# Mutating a minibinder against an archaeal Holliday junction resolvase

Target, an archaeal Holliday junction resolvase: MFGNYSKGSRAERELINYFSEKGFSVIRAAGSGGNSLSPDMLAFRNTRQYAFECKAHDRGSLQIEKEQFLGLKKWEENTGITTFIAWRVSREGWFFLFPSYFKENECSFSISLGDAKKLGKRKEELL

Starting minibinder: MKLTKEDLAKIEDKEFLATYLILKKFFKALPKDDGSPEQKERARRELNRIIAEFEARAKKMIAQ

Folding the sequences together gives this model.
Amino acid sequence: MFGNYSKGSRAERELINYFSEKGFSVIRAAGSGGNSLSPDMLAFRNTRQYAFECKAHDRGSLQIEKEQFLGLKKWEENTGITTFIAWRVSREGWFFLFPSYFKENECSFSISLGDAKKLGKRKEELL
Amino acid sequence: MKLTKEDLAKIEDKEFLATYLILKKFFKALPKDDGSPEQKERARRELNRIIAEFEARAKKMIAQ
């Protein structure tokens, strides 16, 4: 529990710092936590607009509760802001994943680390 | 192009309303962000443009 909370907050800050240093204007949503139906942050630079839902988990797969996942999809549809699930894995870095890459399960949407490596964008590709 | 409390109560599209409120939440959070004044002003401008679009859409929904 403490590790995930601490890692999530630290991972989020890492991403904020990276995009800020690259000239993005980054806005963090206060109190959006892990159960939020809104993305964790927005990043704007020129015509580039991104929303990120940050996940920091050192696992072979990432799972997102169905209500949260569908909420993020609706957010993207309603705003037109490109929305990524940003997955940080220790020693692997960040993978930026379109919601369409996720597989639907009974109670969740998931993606394997293998698929994240194959399909995901790295942070440099978003600049 | 402000929406009143009464205006918001008339919006039947719950997902639209939820998205609008989330955008307002980001907008309210902006002054407390760590970004430079220039970065914050740019973000404020972009977010305000998106919010204004939502408010225009909301007014059309209410008028119907």

All structures and binding changes here were predicted by computation, and none was checked by measurement.

1. The first round mutated binder Thr19 to Phe in helix 2 and Asp33 to Lys in the following loop. Next to the starting sequence, the variant was predicted to bind far worse. Thr19 had rested against target Trp75 and hydrogen-bonded to target Asn78, while Asp33 had touched target Ile27. Phe is bulkier and lacks the hydroxyl, but the variant could not be placed reliably, and neither mutation could be blamed alone.

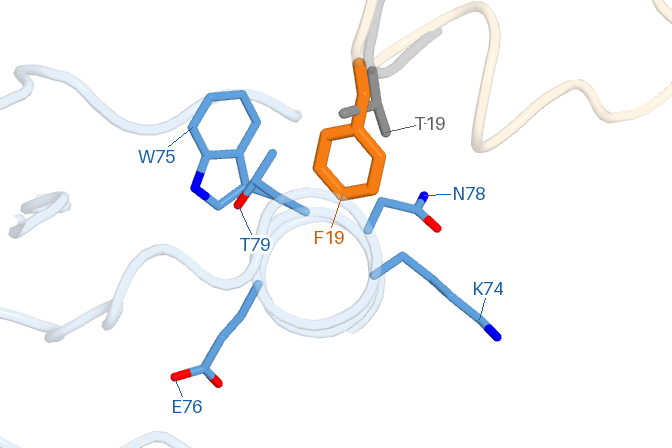
Thr19 to Phe, overlaid on the earlier pose near target Trp75 and Asn78, with the old side chain gray, the new one orange and target residues blue. In every panel, a dashed line is a polar contact in that particular model; only those that persist from model to model count as bonds in the text.

2. Mutating binder Ile22 to Lys in helix 2 and Gly35 to Asn in the loop was predicted to give a better binder than the start. Lys22 kept Ile's contacts with target Ser38 and Trp75, reached target Ala29, and added a hydrogen bond to the target's Pro39 backbone and a salt bridge to its Asp40. Asn35 bonded to the backbone of target Val26, where Gly had made no lasting contact. Either gain may have outweighed the lost salt bridge between binder Glu15 and target Lys74. This variant became the parent sequence.

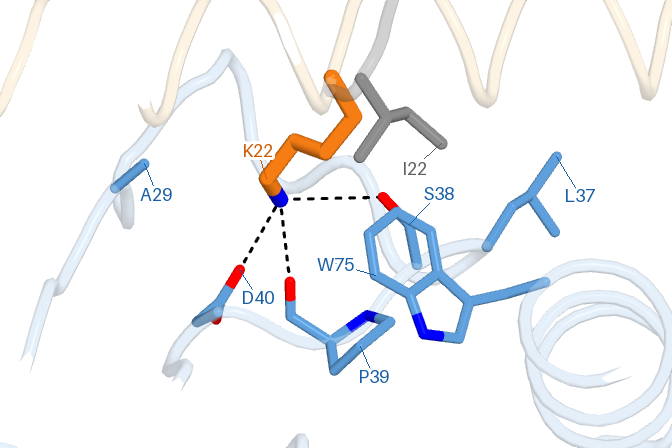
Ile22 to Lys beside target Ser38, Pro39, Asp40 and Trp75.

3. With Lys22 mutated to Met, the binder was expected to fall far short of the parent sequence. Met touched only target Ser38. It is long and flexible like Lys but uncharged, suggesting that the amine's bonds to target Pro39 and Asp40 mattered in this background.

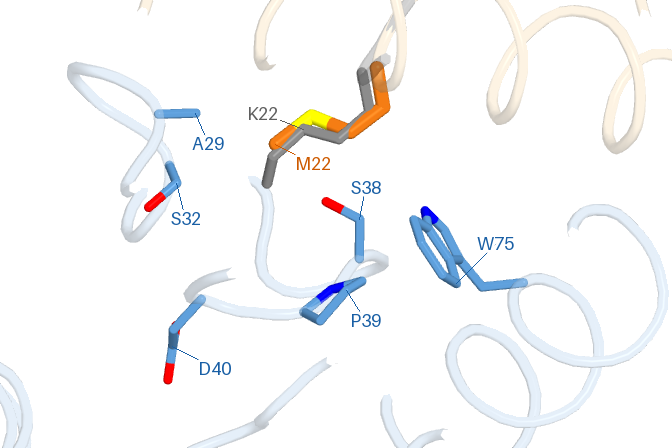
Lys22 to Met near target Ser38, Pro39 and Asp40.

4. Between the parent sequence and a binder with Lys22 mutated to Phe, the predictions strongly favored the parent. Phe also kept only target Ser38, and binder Phe26 lost touch with target Asp40. An aromatic ring seemed a poor substitute for a positive charge beside that carboxylate.

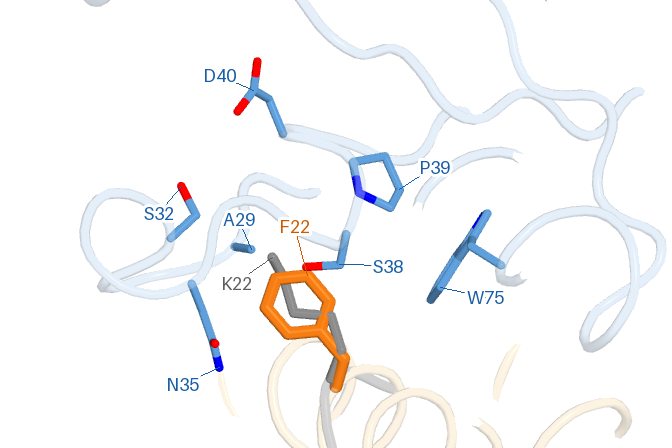
Lys22 to Phe near target Ser38, Asp40 and Trp75.

5. Mutating Asp33 to Ser in the binder's loop improved predicted binding over the parent sequence. Asp had lain against target Ile27, whereas Ser only grazed target Val26, and binder Ala43 also lost its contact with Ile27. These contacts did not explain the gain. Ser33 was carried forward.

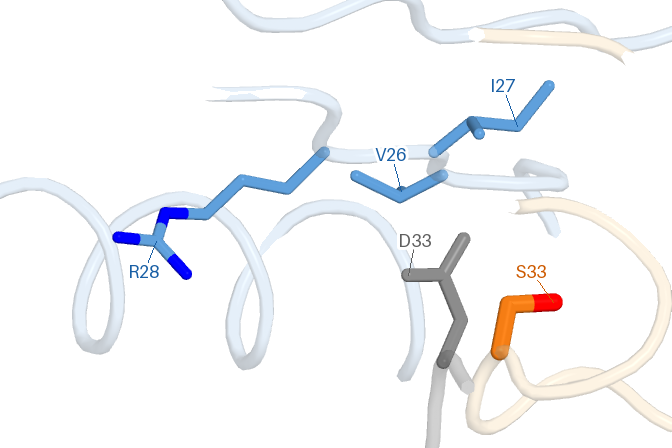
Asp33 to Ser alongside target Val26, Ile27 and Arg28.

6. Binder Phe26 to Leu, in helix 2, was predicted to leave a much poorer binder than the parent sequence. The ring had nestled among target Ile27, Arg28, Ala29, Asp40, Met41, Leu42 and Trp75. Leu reached only Ile27, Ala29 and Leu42, so although hydrophobic, it probably underfilled the pocket.

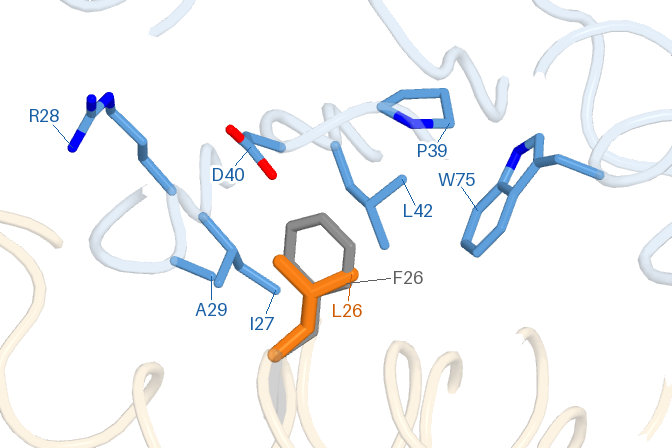
Phe26 to Leu among target Ile27, Ala29, Leu42 and Trp75.

7. With Phe16 to Leu in helix 2 and Gln39 to Met in helix 3, the modelled binder fell far behind the parent sequence. Phe16 had only brushed target Asn78, but Gln39 had hydrogen-bonded to the backbone of target Gly23 and Phe24. Met lacks the amide for those bonds, though with two mutations and no dependable model of the complex, the cause stayed uncertain.

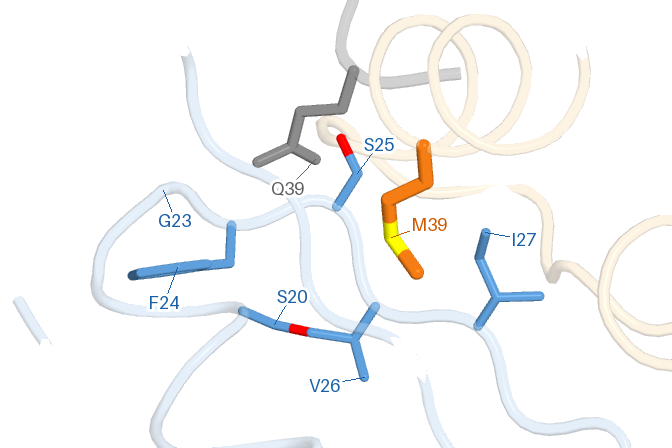
Gln39 to Met, overlaid on the earlier pose near target Gly23, Phe24 and Ser25.

8. This round paired binder Phe26 to Leu with Asn35 to Gln, and the parent sequence was by far the better predicted binder. Gln35 preserved the loop's contact with target Ser25 and its bond to the target's Val26 backbone. Leu26 again lost target Asp40, Met41 and Trp75. Some helix 3 contacts shifted too, but round 6 suggested that Leu26 was enough to explain the drop.

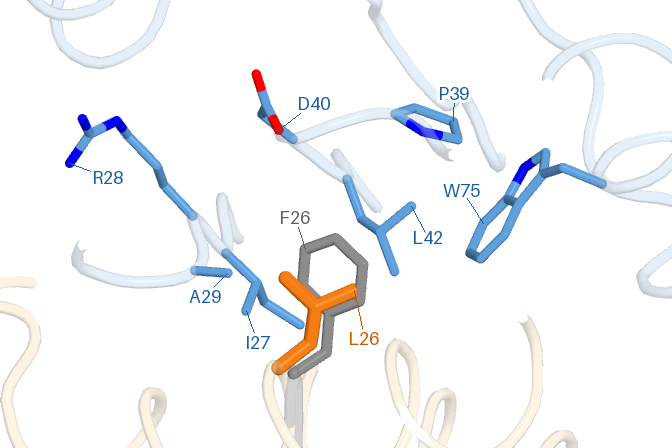
Phe26 to Leu with target Ile27, Arg28, Ala29 and Leu42.

9. Next to the parent sequence, a binder carrying Phe26 to Trp and Asn35 to Met was computed to bind far worse. Trp lost target Arg28, Asp40 and Met41, and binder Lys22 lost its bonds to target Pro39 and Asp40, perhaps displaced by the larger ring. Met35 lay against target Ser25 and Val26 without Asn's hydrogen bond, so both mutations may have contributed.

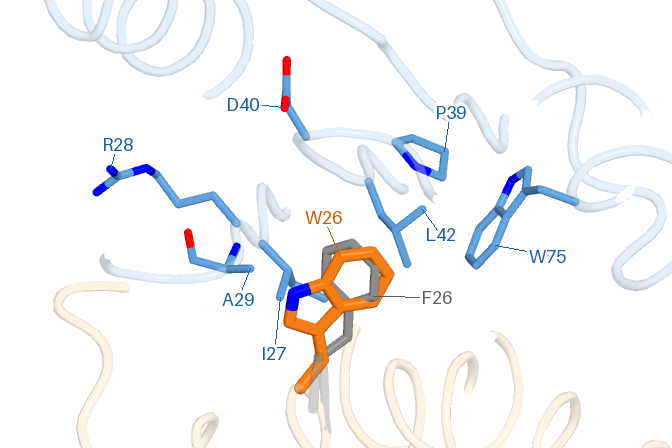
Phe26 to Trp among target Ile27, Asp40, Leu42 and Trp75.

10. Binder Gln39 to Val was predicted to weaken binding relative to the parent sequence. Val still touched target Ser25, but the hydrogen bonds to the backbone of target Gly23 and Phe24 disappeared, as did the one from the binder's backbone to Ser25. This edge of the target's strand apparently suited a longer, polar side chain.

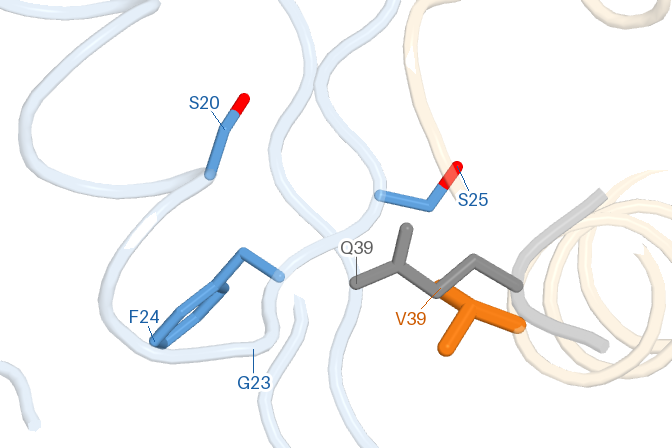
Gln39 to Val beside target Gly23, Phe24 and Ser25.

11. With Lys22 to Ile and Leu23 to Glu in helix 2, the binder was expected to underperform the parent sequence badly. No trustworthy bound arrangement emerged. Ile could not supply Lys22's salt bridge, and Glu put a charge where Leu had covered target Trp75 and Thr79, so either was a plausible cause.

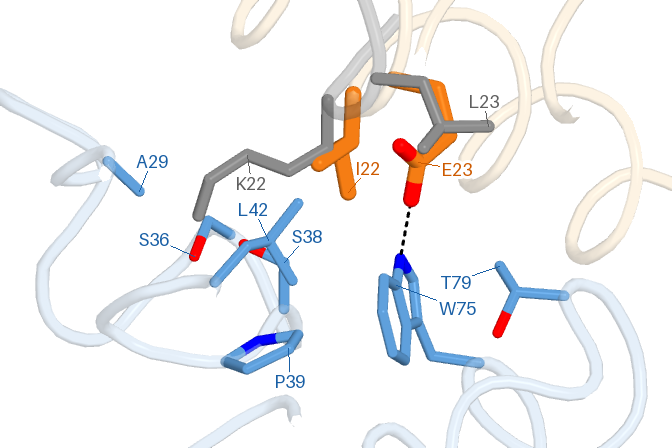
Lys22 to Ile and Leu23 to Glu near target Pro39, Trp75 and Thr79.

12. Of the parent sequence and a binder with Leu30 mutated to Ile in helix 2, the better predicted binder was the variant. Both side chains leaned on target Ile27, and binder Ala43 regained its contact with that residue. Ile's different branching may have let the two helices settle more snugly around it. Ile30 joined the parent sequence.

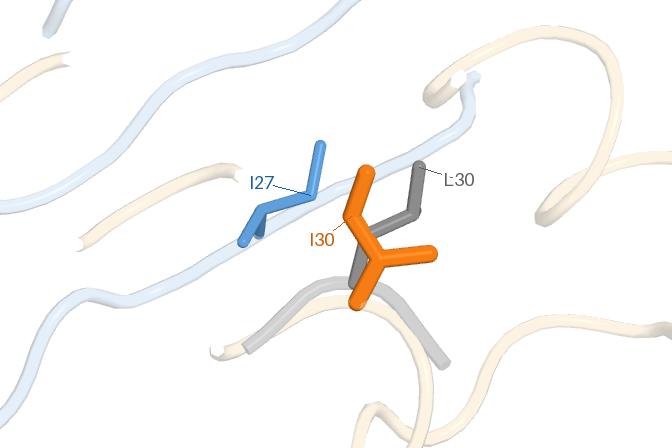
Leu30 to Ile next to target Ile27.

13. Binder Phe26 to Tyr, together with Ile50 to Ser in helix 3, gave far worse predicted binding than the parent sequence. Tyr kept most of the ring contacts and hydrogen-bonded to the backbone of target Pro39, while binder Lys22 lost its own bond there and its salt bridge. The hydroxyl may have competed with the amine. However, Ser50 also gave up Ile's contact with target Ile81, so the blame could not be divided.

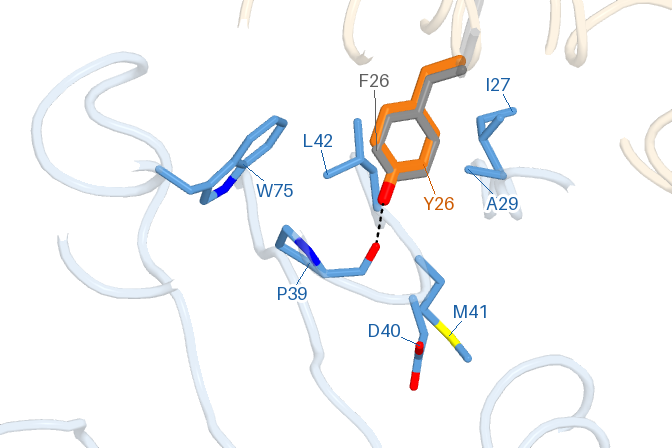
Phe26 to Tyr among target Pro39, Asp40, Leu42 and Trp75.

14. Mutating binder Glu46 to His and Phe54 to Leu, both in helix 3, was predicted to improve on the parent sequence. His stayed against target Phe44 and Gln49, trading Glu's hydrogen bond to Gln49 for one to the backbone of target Asn46. Leu54 only skimmed target Asn78, where Phe had covered both it and Thr79. Binder Arg57 replaced binder Thr19 in hydrogen-bonding to Asn78. Neither mutation was tested alone, and both were kept.

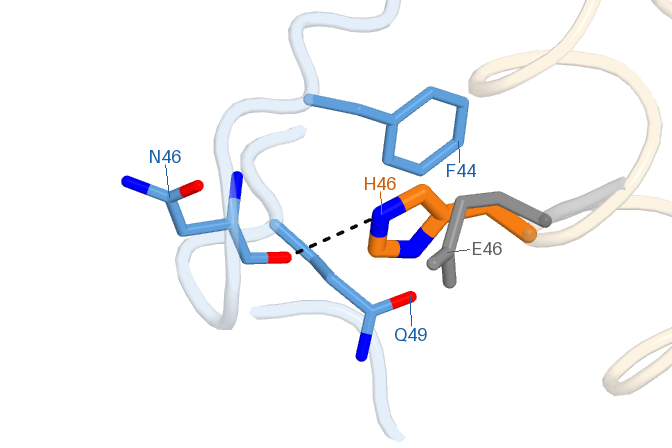
Glu46 to His beside target Phe44, Asn46 and Gln49.

15. With Phe26 to Ala and the loop mutation Asp34 to Ser, the binder's predicted affinity dropped far below that of the parent sequence. Ala scarcely reached target Ile27 and Leu42, and binder Lys25 lost its packing against target Ala29. Ser34 gave up only a marginal contact with target Ser20, making the emptied pocket the likelier cause.

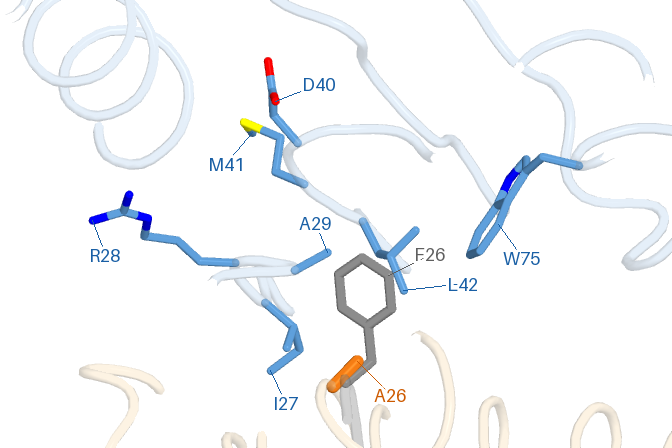
Phe26 to Ala among target Ile27, Met41, Leu42 and Trp75.

16. Between the parent sequence and a binder with Glu15 to His and Lys22 to Met in helix 2, the predictions showed no clear preference. His15 touched target Lys74 as Glu had. Met22 lay against target Ser38 and Trp75 without Lys's polar bonds, and binder Thr19 regained its hydrogen bond to target Asn78. Met had missed Trp75 in round 3, so His15 or the intervening mutations may have offset the loss of Lys. The parent sequence was retained.

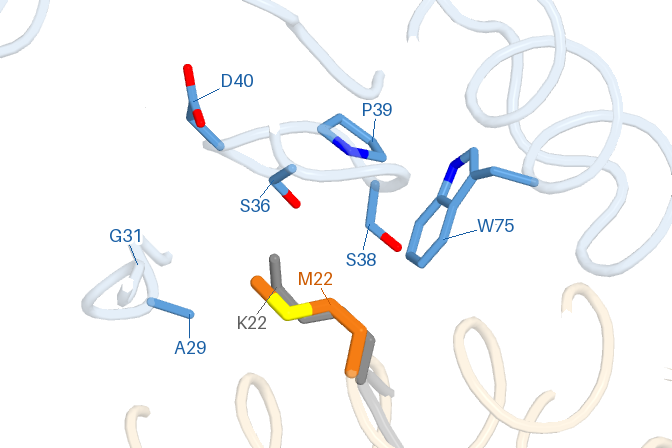
Lys22 to Met near target Ser38, Asp40 and Trp75.

17. Next to the parent sequence, a binder with Ser33 to Ala in the loop and Leu47 to Arg in helix 3 was predicted to bind far worse. Ala33 grazed target Val26 just as Ser had. Arg47 lost Leu's contact with target Phe44, and binder Lys22 lost its bonds to target Pro39 and Asp40. Binder Phe27 and Ile50 now touched Phe44, suggesting that a charge at this hydrophobic spot had shifted the interface.

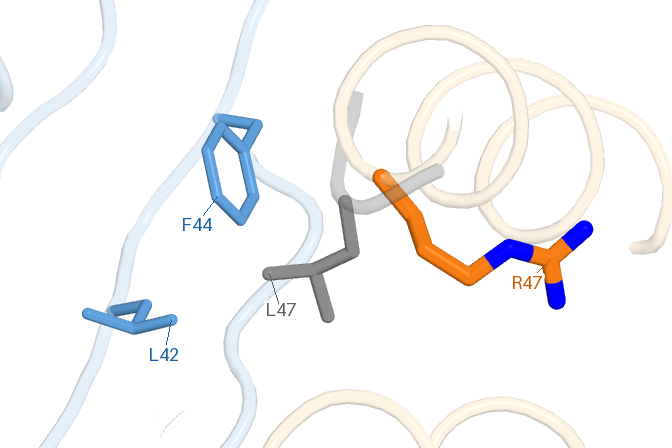
Leu47 to Arg near target Leu42 and Phe44.

The best design came from round 14 and was predicted to bind far better than the start. It carried Ile22 to Lys, Leu30 to Ile, Asp33 to Ser, Gly35 to Asn, Glu46 to His and Phe54 to Leu.

Final sequence: MKLTKEDLAKIEDKEFLATYLKLKKFFKAIPKSDNSPEQKERARRHLNRIIAELEARAKKMIAQ

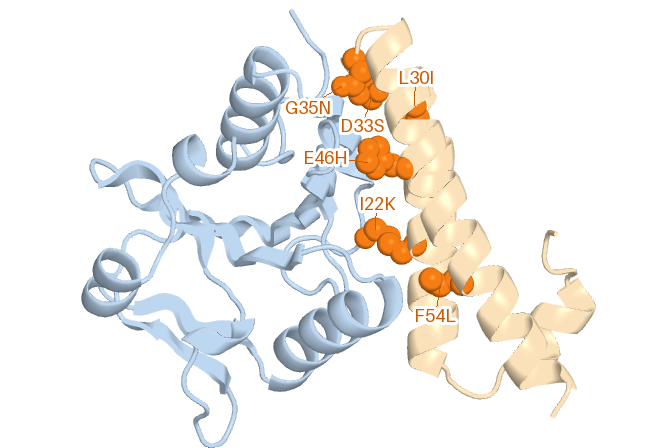
The final complex, with the target pale blue, the binder pale orange and the side chains that differ from the start as orange spheres.

Against this target, the predictions favored a hydrophobic center built on binder Phe26, in the pocket lined by target Ile27, Ala29, Leu42 and Trp75. Every variant with a smaller, larger or hydroxylated replacement fared far worse, although only Leu was tested alone. Around it, binder Leu23 covered target Trp75, Ile30 met target Ile27, Leu47 met target Phe44 and Ile50 met target Ile81.

At the rim, the predictions favored polar side chains that reached the target's backbone: binder Lys22 to Pro39, Asn35 to Val26, Gln39 to Phe24 and His46 to Asn46. Lys22 also paired with target Asp40, though Met was tolerated in one combination, and Ser was preferred to Asp at binder position 33. The binder changes to avoid were replacing Phe26, removing the Gln39 amide and, on the weaker evidence of paired mutations, adding bulk at position 19 or putting charged or polar residues at 23, 47 or 50.